# Substitutions on a Minibinder for an Acyl-CoA Thioesterase

## The starting design and how it sits

The target is an acyl-CoA thioesterase from Flavobacteriales, a member of a family of enzymes that cut the thioester bond of acyl-CoA molecules. The chain shown may be only one domain of it.

Target: MKSRQSGIFVRWSAFALYPRIMVHKYEMRVRYSDTDQMQRLHHAAYVEYLEVVRIEFLRALGFSYSRLEQSGYLLPVNTLQVKYHRGVEYDEVLSFDTRVKVNSEIRLTFASEIHAADALVATATVELACIDSVRHRPCRLPEDLLHALQKASTEVE

The binder is a 73-residue minibinder.

Starting design: GEEEEEKKFLKEKKKIVKYFRKKKKSAKKIKAKLRYNKDTDDYELIFTLYFSKYPLTITIIFPKEVRKYGLSN

A model of the two together, with the target as the first chain:
Amino acid sequence: MKSRQSGIFVRWSAFALYPRIMVHKYEMRVRYSDTDQMQRLHHAAYVEYLEVVRIEFLRALGFSYSRLEQSGYLLPVNTLQVKYHRGVEYDEVLSFDTRVKVNSEIRLTFASEIHAADALVATATVELACIDSVRHRPCRLPEDLLHALQKASTEVE
Amino acid sequence: GEEEEEKKFLKEKKKIVKYFRKKKKSAKKIKAKLRYNKDTDDYELIFTLYFSKYPLTITIIFPKEVRKYGLSN
């Protein structure tokens, strides 16, 4: 559990309900180690941040990656896109608003809007497929996870 | 102009490959390319990271309006 020790970088994870839409909200502060020599966030640092966001999204639904893996399921990422709108510097607070789309019983898409000081700084999509951990072949998501994701999912237009 | 902009993206491509090699050490191979998408007027840096069982494709997209903010000197 990372949260007990950090103290310095308080991270918040919560679902907020809009009419017919469930959005996961997560905040984190940009670390110095994630910035370049000019204290600007490395463009690829979002890859690591989006992994944390995905983990916390699932945790808020009551699912951990470790328990899924123990149950024989992996959720590897197939594709990840990040579209920049503005650069971000050390010590800025990033807010991730994330929705999930259940593409099929096997595939998921997470879509995030990322803000700093209420300005859109980036958008991202992450596509995953559920894989059997023994044979490493596509498989159906566990039923309880699939149902939870379907309840949390939003219509993507 | 545009040749200078492309050169900056090629430099950024190299920086990101170094970042991935540091952060994604389990990747056996990393392919990287720069693509201009004429339909959206975006530069795209496309990385394919090869792990033991499956590839991961990462696309970083730089729209026209943010290119000078997203690139270092």
């Amino acid at each position: 559990m990372k949260s007990r020790q950090s103290g310095i970088f308080v991270r918040w994870s919560a679902f907020a309900l809009y009419p017919r839409i469930m959005v996961h909200k997560y905040e984190m502060r940009v670390r110095y180690s994630d910035t370049d020599q000019m204290q600007r966030l490395h463009h690829a640092a979002y890859v690591e941040y989006l992994e944390v966001v995905r983990i916390e999204f699932l945790r808020a639904l009551g699912f951990s990656y470790s328990r899924l893996e123990q149950s024989g399921y992996l959720l590897p990422v197939n594709t990840l896109q990040v579209k920049y709108h503005r650069g971000v510097e050390y010590d800025e607070v990033l807010s991730f608003d994330t929705r999930v789309k259940v593409n099929s019983e096997i595939r998921l898409t997470f879509a995030s809007e990322i803000h700093a000081a209420d300005a859109l700084v980036a958008t991202a999509t992450v596509e995953l497929a559920c894989i059997d951990s023994v044979r490493h072949r596509p498989c159906r998501l566990p039923e309880d996870l699939l149902h939870a994701l379907q309840k949390a999912s939003t219509e993507v237009e | 102009g545009e040749e200078e902009e492309e050169k900056k993206f090629l430099k950024e491509k190299k920086k990101i490959v170094k970042y991935f090699r540091k952060k994604k050490k389990s990747a056996k191979k990393i392919k990287a390319k720069l693509r201009y998408n004429k339909d959206t007027d975006d530069y795209e840096l496309i990385f394919t990271l090869y792990f033991s069982k499956y590839p991961l494709t990462i696309t970083i997209i730089f729209p026209k309006e943010v290119r000078k903010y997203g690139l270092s000197n």

Everything here is computed, not measured: a prediction model supplies the structures, and the effect of each substitution is inferred from how favorably it rates the interface.

Two parts of the binder do most of the touching. In helix 1, Ile16, Tyr19 and Phe20 rest against the target's helical surface around Ala44, Ala45 and Val47, while Glu12 hydrogen-bonds to the target's His43. Just after that helix, Lys24 forms a salt bridge with the target's Glu48. In strand 3, Thr57, Thr59 and Ile61 pair backbone to backbone with the target strand running from Asn78 to Tyr84, so the binder's strand extends the target's sheet. Side chains of Leu56, Ile58, Ile60 and Phe62 add mostly greasy contact. At the edges, Lys53 meets the target's His136, and Val66 in helix 2 meets Tyr84, His85 and Arg86.

Each variant below is compared with the working design, which changes only when a variant scores above it.

## p.Thr59Leu

Q: Thr59 sits in the middle of strand 3, and its backbone hydrogen-bonds with the target's Leu80 and Val82. What happens when this small, partly polar side chain becomes a larger, greasy leucine?

A: The variant scores below the starting design, so Thr59 stays. The backbone pairing survives, and Leu59 even gains contact with the target's Gln81. That neighbor is polar, so a greasy side chain is probably a poor match for it; extra contact is not always useful contact.

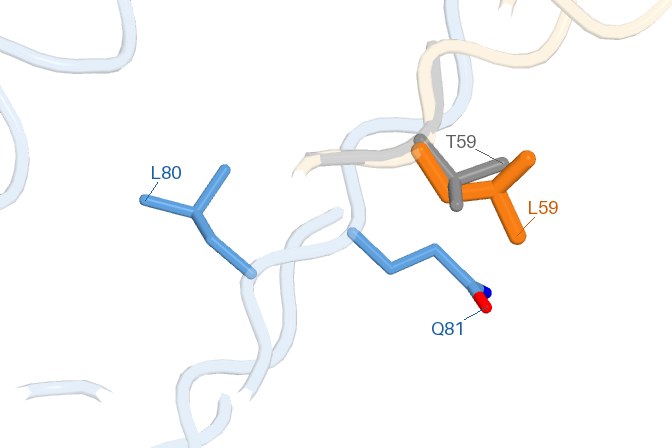
Close-up of p.Thr59Leu near the target's Leu80 and Gln81, with the old side chain in gray, the new one in orange and the target's residues in blue. Throughout, dashed lines are the polar contacts of just the one model drawn; the text follows the consensus of the predictions, so the two can differ.

## p.Val66Ile

Q: Val66, in helix 2, lies against the target's Tyr84, His85 and Arg86. Does one more carbon on this greasy side chain change the picture?

A: Hardly: computed binding stays about level, and the working design keeps Val66. Ile66 touches the same three target residues. The two side chains are alike in character and close in size, which likely explains the small effect.

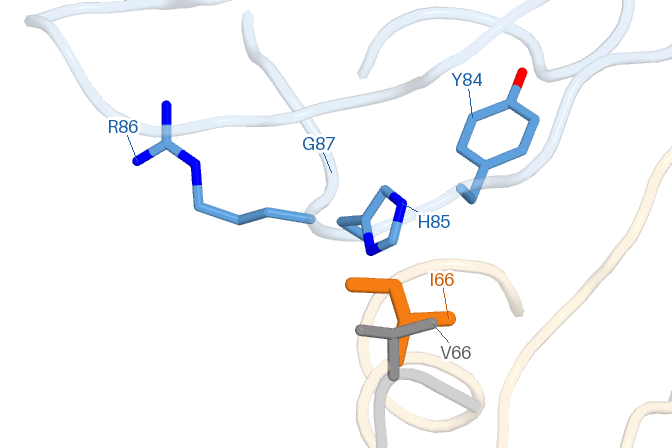
Close-up of p.Val66Ile beside the target's Tyr84, His85, Arg86 and Gly87.

## p.Thr40Glu

Q: Thr40 is in a loop and has no lasting contact with the target. What does a negative charge do there?

A: The model sees no real difference, and Thr40 is retained. Glu40 finds no steady partner on the target either. A surface position this detached from the interface probably has little say in binding.

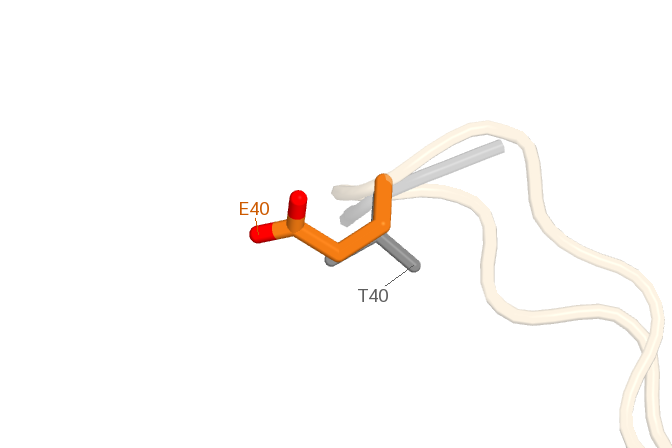
Close-up of p.Thr40Glu, where no target residue is close enough to be drawn.

## p.Ile61Val

Q: Ile61, in strand 3, pairs through its backbone with the target's Val82 and Tyr84, while its side chain lies along Gln81 and Lys83. Can the side chain be trimmed to valine?

A: The trimmed variant is about as likely to bind, by the model, as the working design, which remains unchanged. Val61 keeps every one of those contacts, and the binder's Thr59 now also touches the target's Gln81. Valine is still greasy, only slightly smaller, so the interface presumably has little to notice.

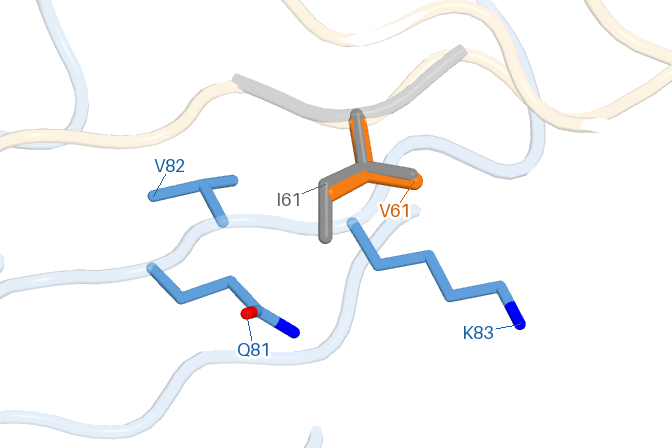
Close-up of p.Ile61Val with the target's Gln81, Val82 and Lys83.

## p.Ile16Thr

Q: Ile16, on helix 1, rests on the target's Ala44. What if it becomes threonine, which is smaller and carries a hydroxyl group?

A: Computed binding holds roughly steady, and Ile16 stays in the working design. Thr16 gives up Ala44 and touches the target's His42 instead. One contact replaces another, which may be why the balance barely moves.

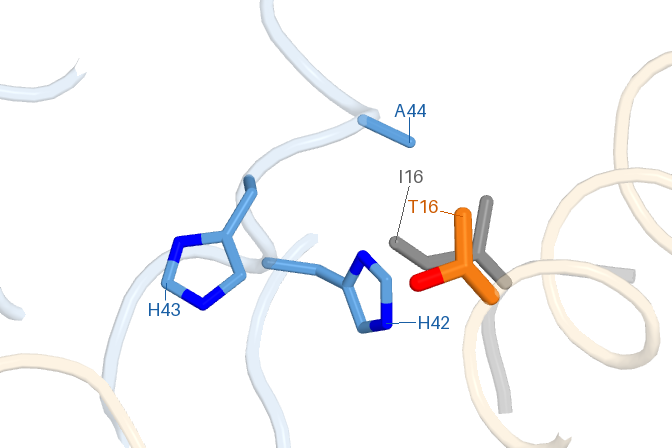
Close-up of p.Ile16Thr near the target's His42, His43 and Ala44.

## p.Phe62Ser

Q: Phe62, near the end of strand 3, presses its aromatic ring against the target's His43. What follows when the ring is replaced by the tiny, polar side chain of serine?

A: Computed binding drops sharply, and Phe62 is kept. The model no longer settles on a trustworthy placement for the binder, so there are no new contacts worth reading. The likeliest reason is the loss of a large greasy surface that serine cannot replace.

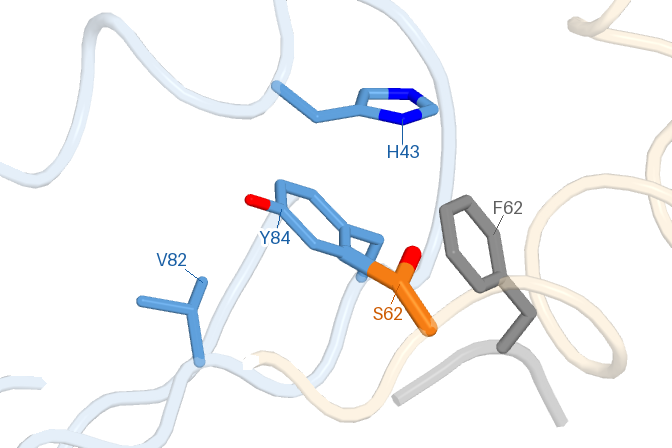
Close-up of p.Phe62Ser with the target's His43, Val82 and Tyr84.

## p.Pro55Leu

Q: Pro55, early in strand 3, only grazes the target's Val77 and Asn78. Does a longer, more flexible leucine make more of the spot?

A: It doesn't, as far as the model can tell: the score is about the same, and Pro55 remains. Leu55 has the same glancing contact with Val77 and Asn78. Its added greasy bulk apparently finds nothing on the target to cover.

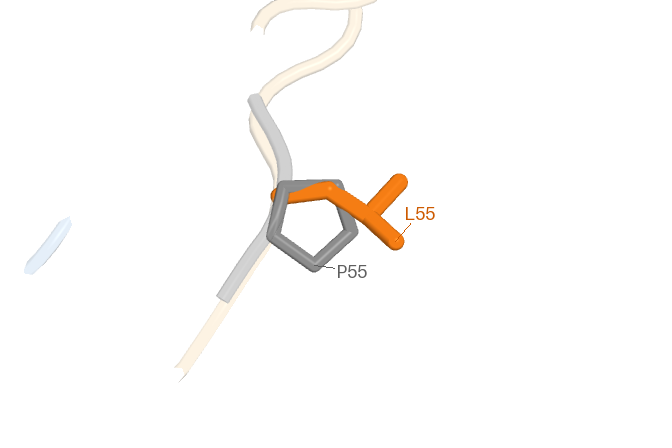
Close-up of p.Pro55Leu, where no target residue is close enough to be drawn.

## p.Lys53Tyr

Q: Lys53 sits in the loop before strand 3, against the target's His136. How does an aromatic ring compare with a long, charged chain at this spot?

A: The variant scores above the starting design, so Tyr53 is carried forward into a new working design. The partner is still His136, so the list of contacts alone does not account for the gain. An aromatic side chain is plausibly a better companion for histidine than a positively charged one.

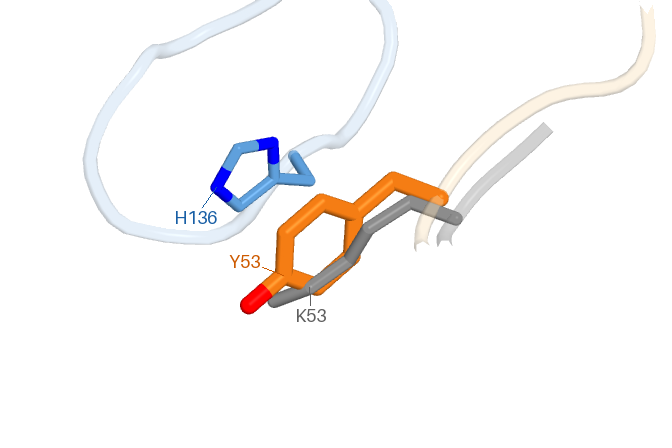
Close-up of p.Lys53Tyr against the target's His136.

## p.Ser72Gly

Q: Ser72 is next to the binder's last residue and holds no steady contact with the target. Does removing its side chain matter?

A: The effect is too small to call, and the working design keeps Ser72 alongside Tyr53. Gly72 makes no steady contact either. With so little side chain involved before or after, a flat result is unsurprising.

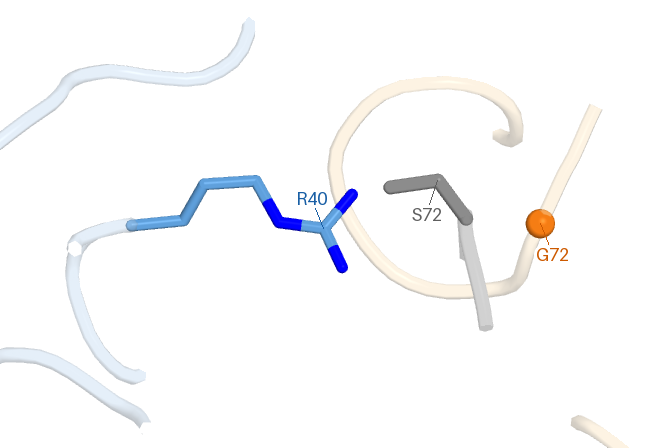
Close-up of p.Ser72Gly, with the target's Arg40 drawn.

## p.Ile61Val, now alongside Tyr53

Q: The trim at position 61 returns on the updated working design. Ile61 still touches the target's Gln81 and Lys83 and pairs with Val82 and Tyr84. Does the new background alter the answer?

A: No clear change appears this time either, and Ile61 stays. Val61 again preserves its contacts. Around it, Thr59 gains Gln81 and Ile60 gains His43, while Leu56 loses the target's Thr79. These small shifts seem to cancel out, and both backgrounds suggest that either side chain serves.

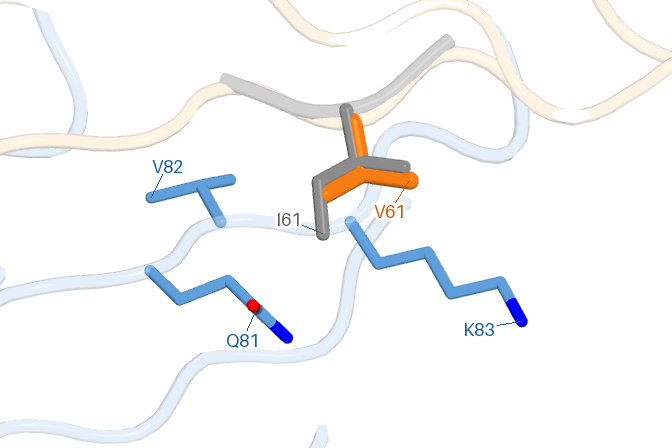
Close-up of p.Ile61Val in the Tyr53 background, with the target's Gln81, Val82 and Lys83.

## p.Thr57Leu

Q: Thr57 pairs through its backbone with the target's Asn78 and Leu80, much as Thr59 does two residues on. What does leucine do here?

A: By the model, the variant is neither more nor less likely to bind to any clear degree, and Thr57 is retained. The backbone pairing is intact, and Leu57 adds contact with the target's Thr79. That extra touch brings no visible benefit, perhaps because a greasy side chain gains little from a partly polar neighbor.

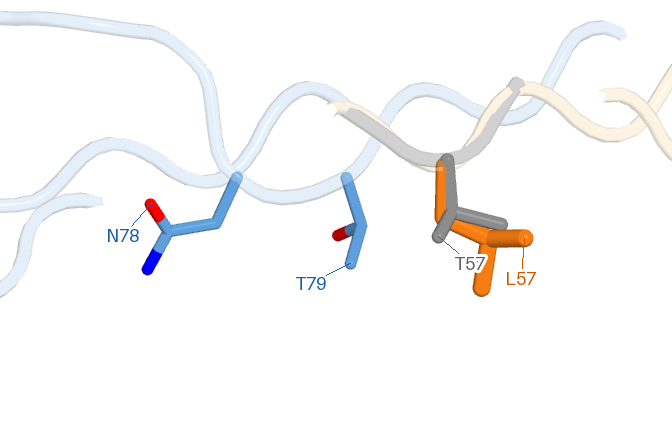
Close-up of p.Thr57Leu near the target's Asn78 and Thr79.

## p.Ile58Tyr

Q: Ile58, in strand 3, fits against the target's Val47 and Leu80, both greasy. Would a tyrosine, with its ring and hydroxyl group, hold on better?

A: The variant falls far below the working design, which keeps Ile58. Yet Tyr58 has more contacts of its own: it reaches Ala44, Val47, Leu80 and Val82, and its side chain hydrogen-bonds to the backbone of the target's His43. The cost shows elsewhere, as Lys24 loses its salt bridge with Glu48 and Ile16 lets go of Ala44. Tyrosine is probably too bulky here, pushing neighboring contacts out of place.

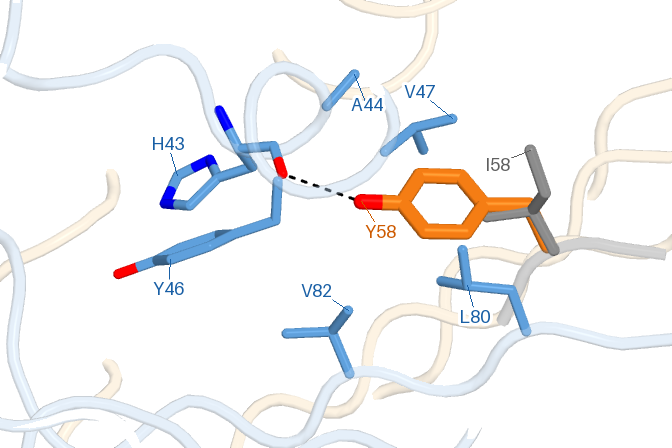
Close-up of p.Ile58Tyr among the target's His43, Ala44, Tyr46, Val47, Leu80 and Val82.

## p.Ile60Leu

Q: Ile60, also in strand 3, touches the target's Ala44 and Tyr84. Leucine has the same number of atoms, arranged differently. Can that matter?

A: It does here: computed binding goes up, and Leu60 joins Tyr53 in the working design. Leu60 trades Ala44 for Val82 and keeps Tyr84, which Phe62 now touches too, although Glu12 no longer rests on His43. As size and greasiness are nearly unchanged, the gain probably comes from the different shape of the side chain.

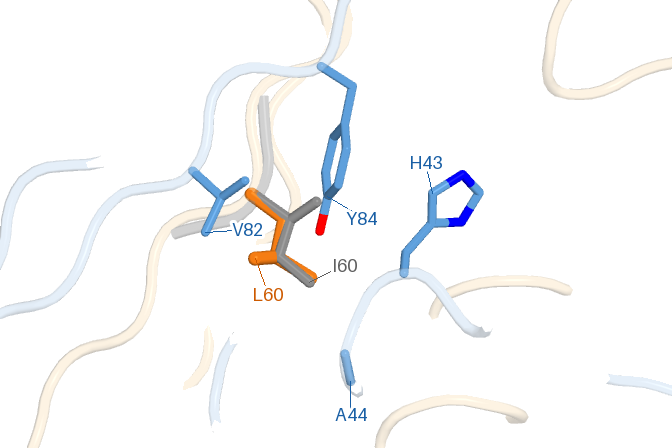
Close-up of p.Ile60Leu with the target's His43, Ala44, Val82 and Tyr84.

## p.Val66Ile, now alongside Tyr53 and Leu60

Q: In the current working design, Val66 touches the target's Tyr84 and His85. Does the slightly larger isoleucine help in this setting?

A: The score again stays about where it was, so Val66 remains. Ile66 reaches Arg86 as well, and the binder's Pro63 gains contact with Tyr84. The added contacts are evidently worth little to the model, in keeping with the earlier test of this substitution.

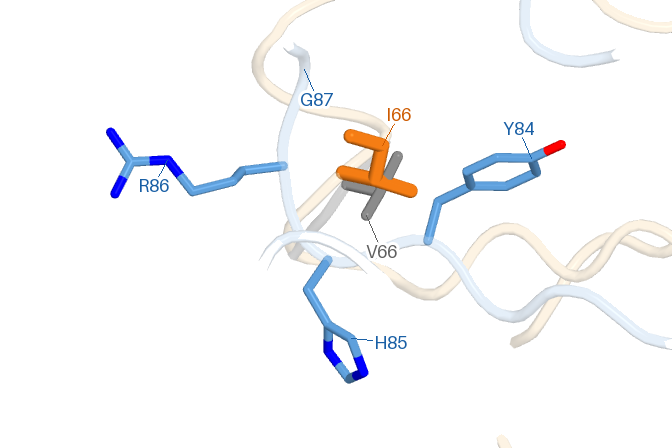
Close-up of p.Val66Ile in the newer background, with the target's Tyr84, His85, Arg86 and Gly87.

## p.Leu10Glu

Q: Leu10 is on helix 1 but has no steady contact with the target. What happens when this greasy residue becomes a charged one?

A: Nothing the model can clearly distinguish, and Leu10 stays. Glu10 also lacks a steady target contact, so the swap probably happens too far from the interface to count.

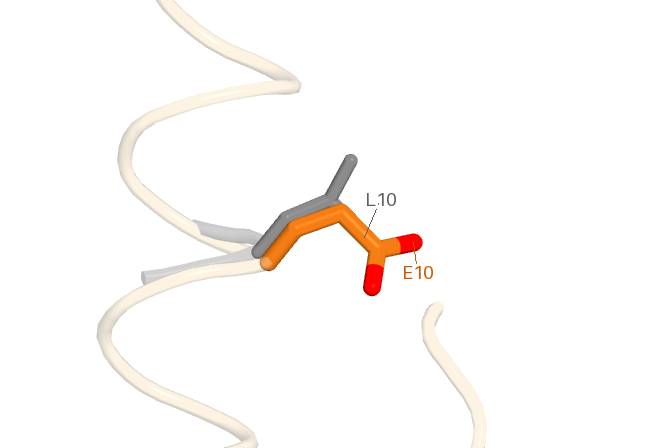
Close-up of p.Leu10Glu, where no target residue is close enough to be drawn.

## p.Glu2Lys

Q: Glu2, at the start of helix 1, does not touch the target steadily. Does reversing its charge have any effect?

A: Computed binding is about even, and Glu2 is kept. Lys2 makes no steady contact itself. Elsewhere Ile61 touches Gln81 and the backbone of Gly70 hydrogen-bonds to the target's His43, but nothing ties these shifts to the new charge.

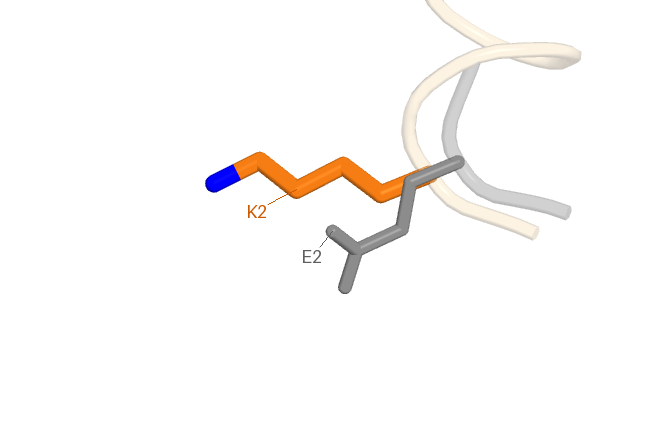
Close-up of p.Glu2Lys, where no target residue is close enough to be drawn.

## The final design

The best design overall is the starting one with p.Lys53Tyr/p.Ile60Leu, and it scores above the start with a confidently predicted interface.

Final design: GEEEEEKKFLKEKKKIVKYFRKKKKSAKKIKAKLRYNKDTDDYELIFTLYFSYYPLTITLIFPKEVRKYGLSN

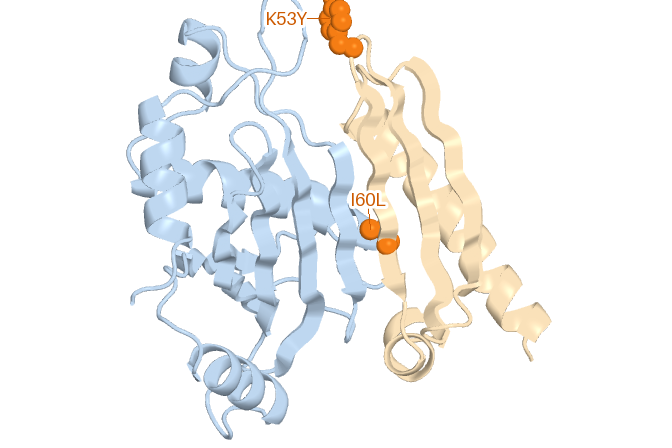
The whole final complex, with the target in pale blue, the binder in pale orange and the side chains that differ from the start as orange spheres.

## What this target wants from a binder

The predictions favor a binder strand that pairs with the target's Asn78 to Tyr84 strand, backed by a helix against Ala44, Ala45 and Val47.

Positions 58 and 62 appear to carry the most weight. Position 58 wants a greasy side chain of modest size against Val47 and Leu80, since tyrosine there is costly despite its added contacts. Position 62 wants a large aromatic one, and serine is a poor stand-in. Position 60 favors leucine over isoleucine, and position 53 favors tyrosine over lysine beside His136.

Along the strand, threonine suits position 59 better than leucine, while position 57 accepts either. Isoleucine and valine look interchangeable at 61 and 66, and position 16 tolerates threonine. Lys24 opposite Glu48 and Glu12 at His43 look like sensible polar pairings, though neither was varied directly.

What to avoid, then, is bulk at 58, loss of the ring at 62, and counting contacts as if each were a gain. Changes far from the target, as at positions 2, 10, 40 and 72, are expected to do little for binding.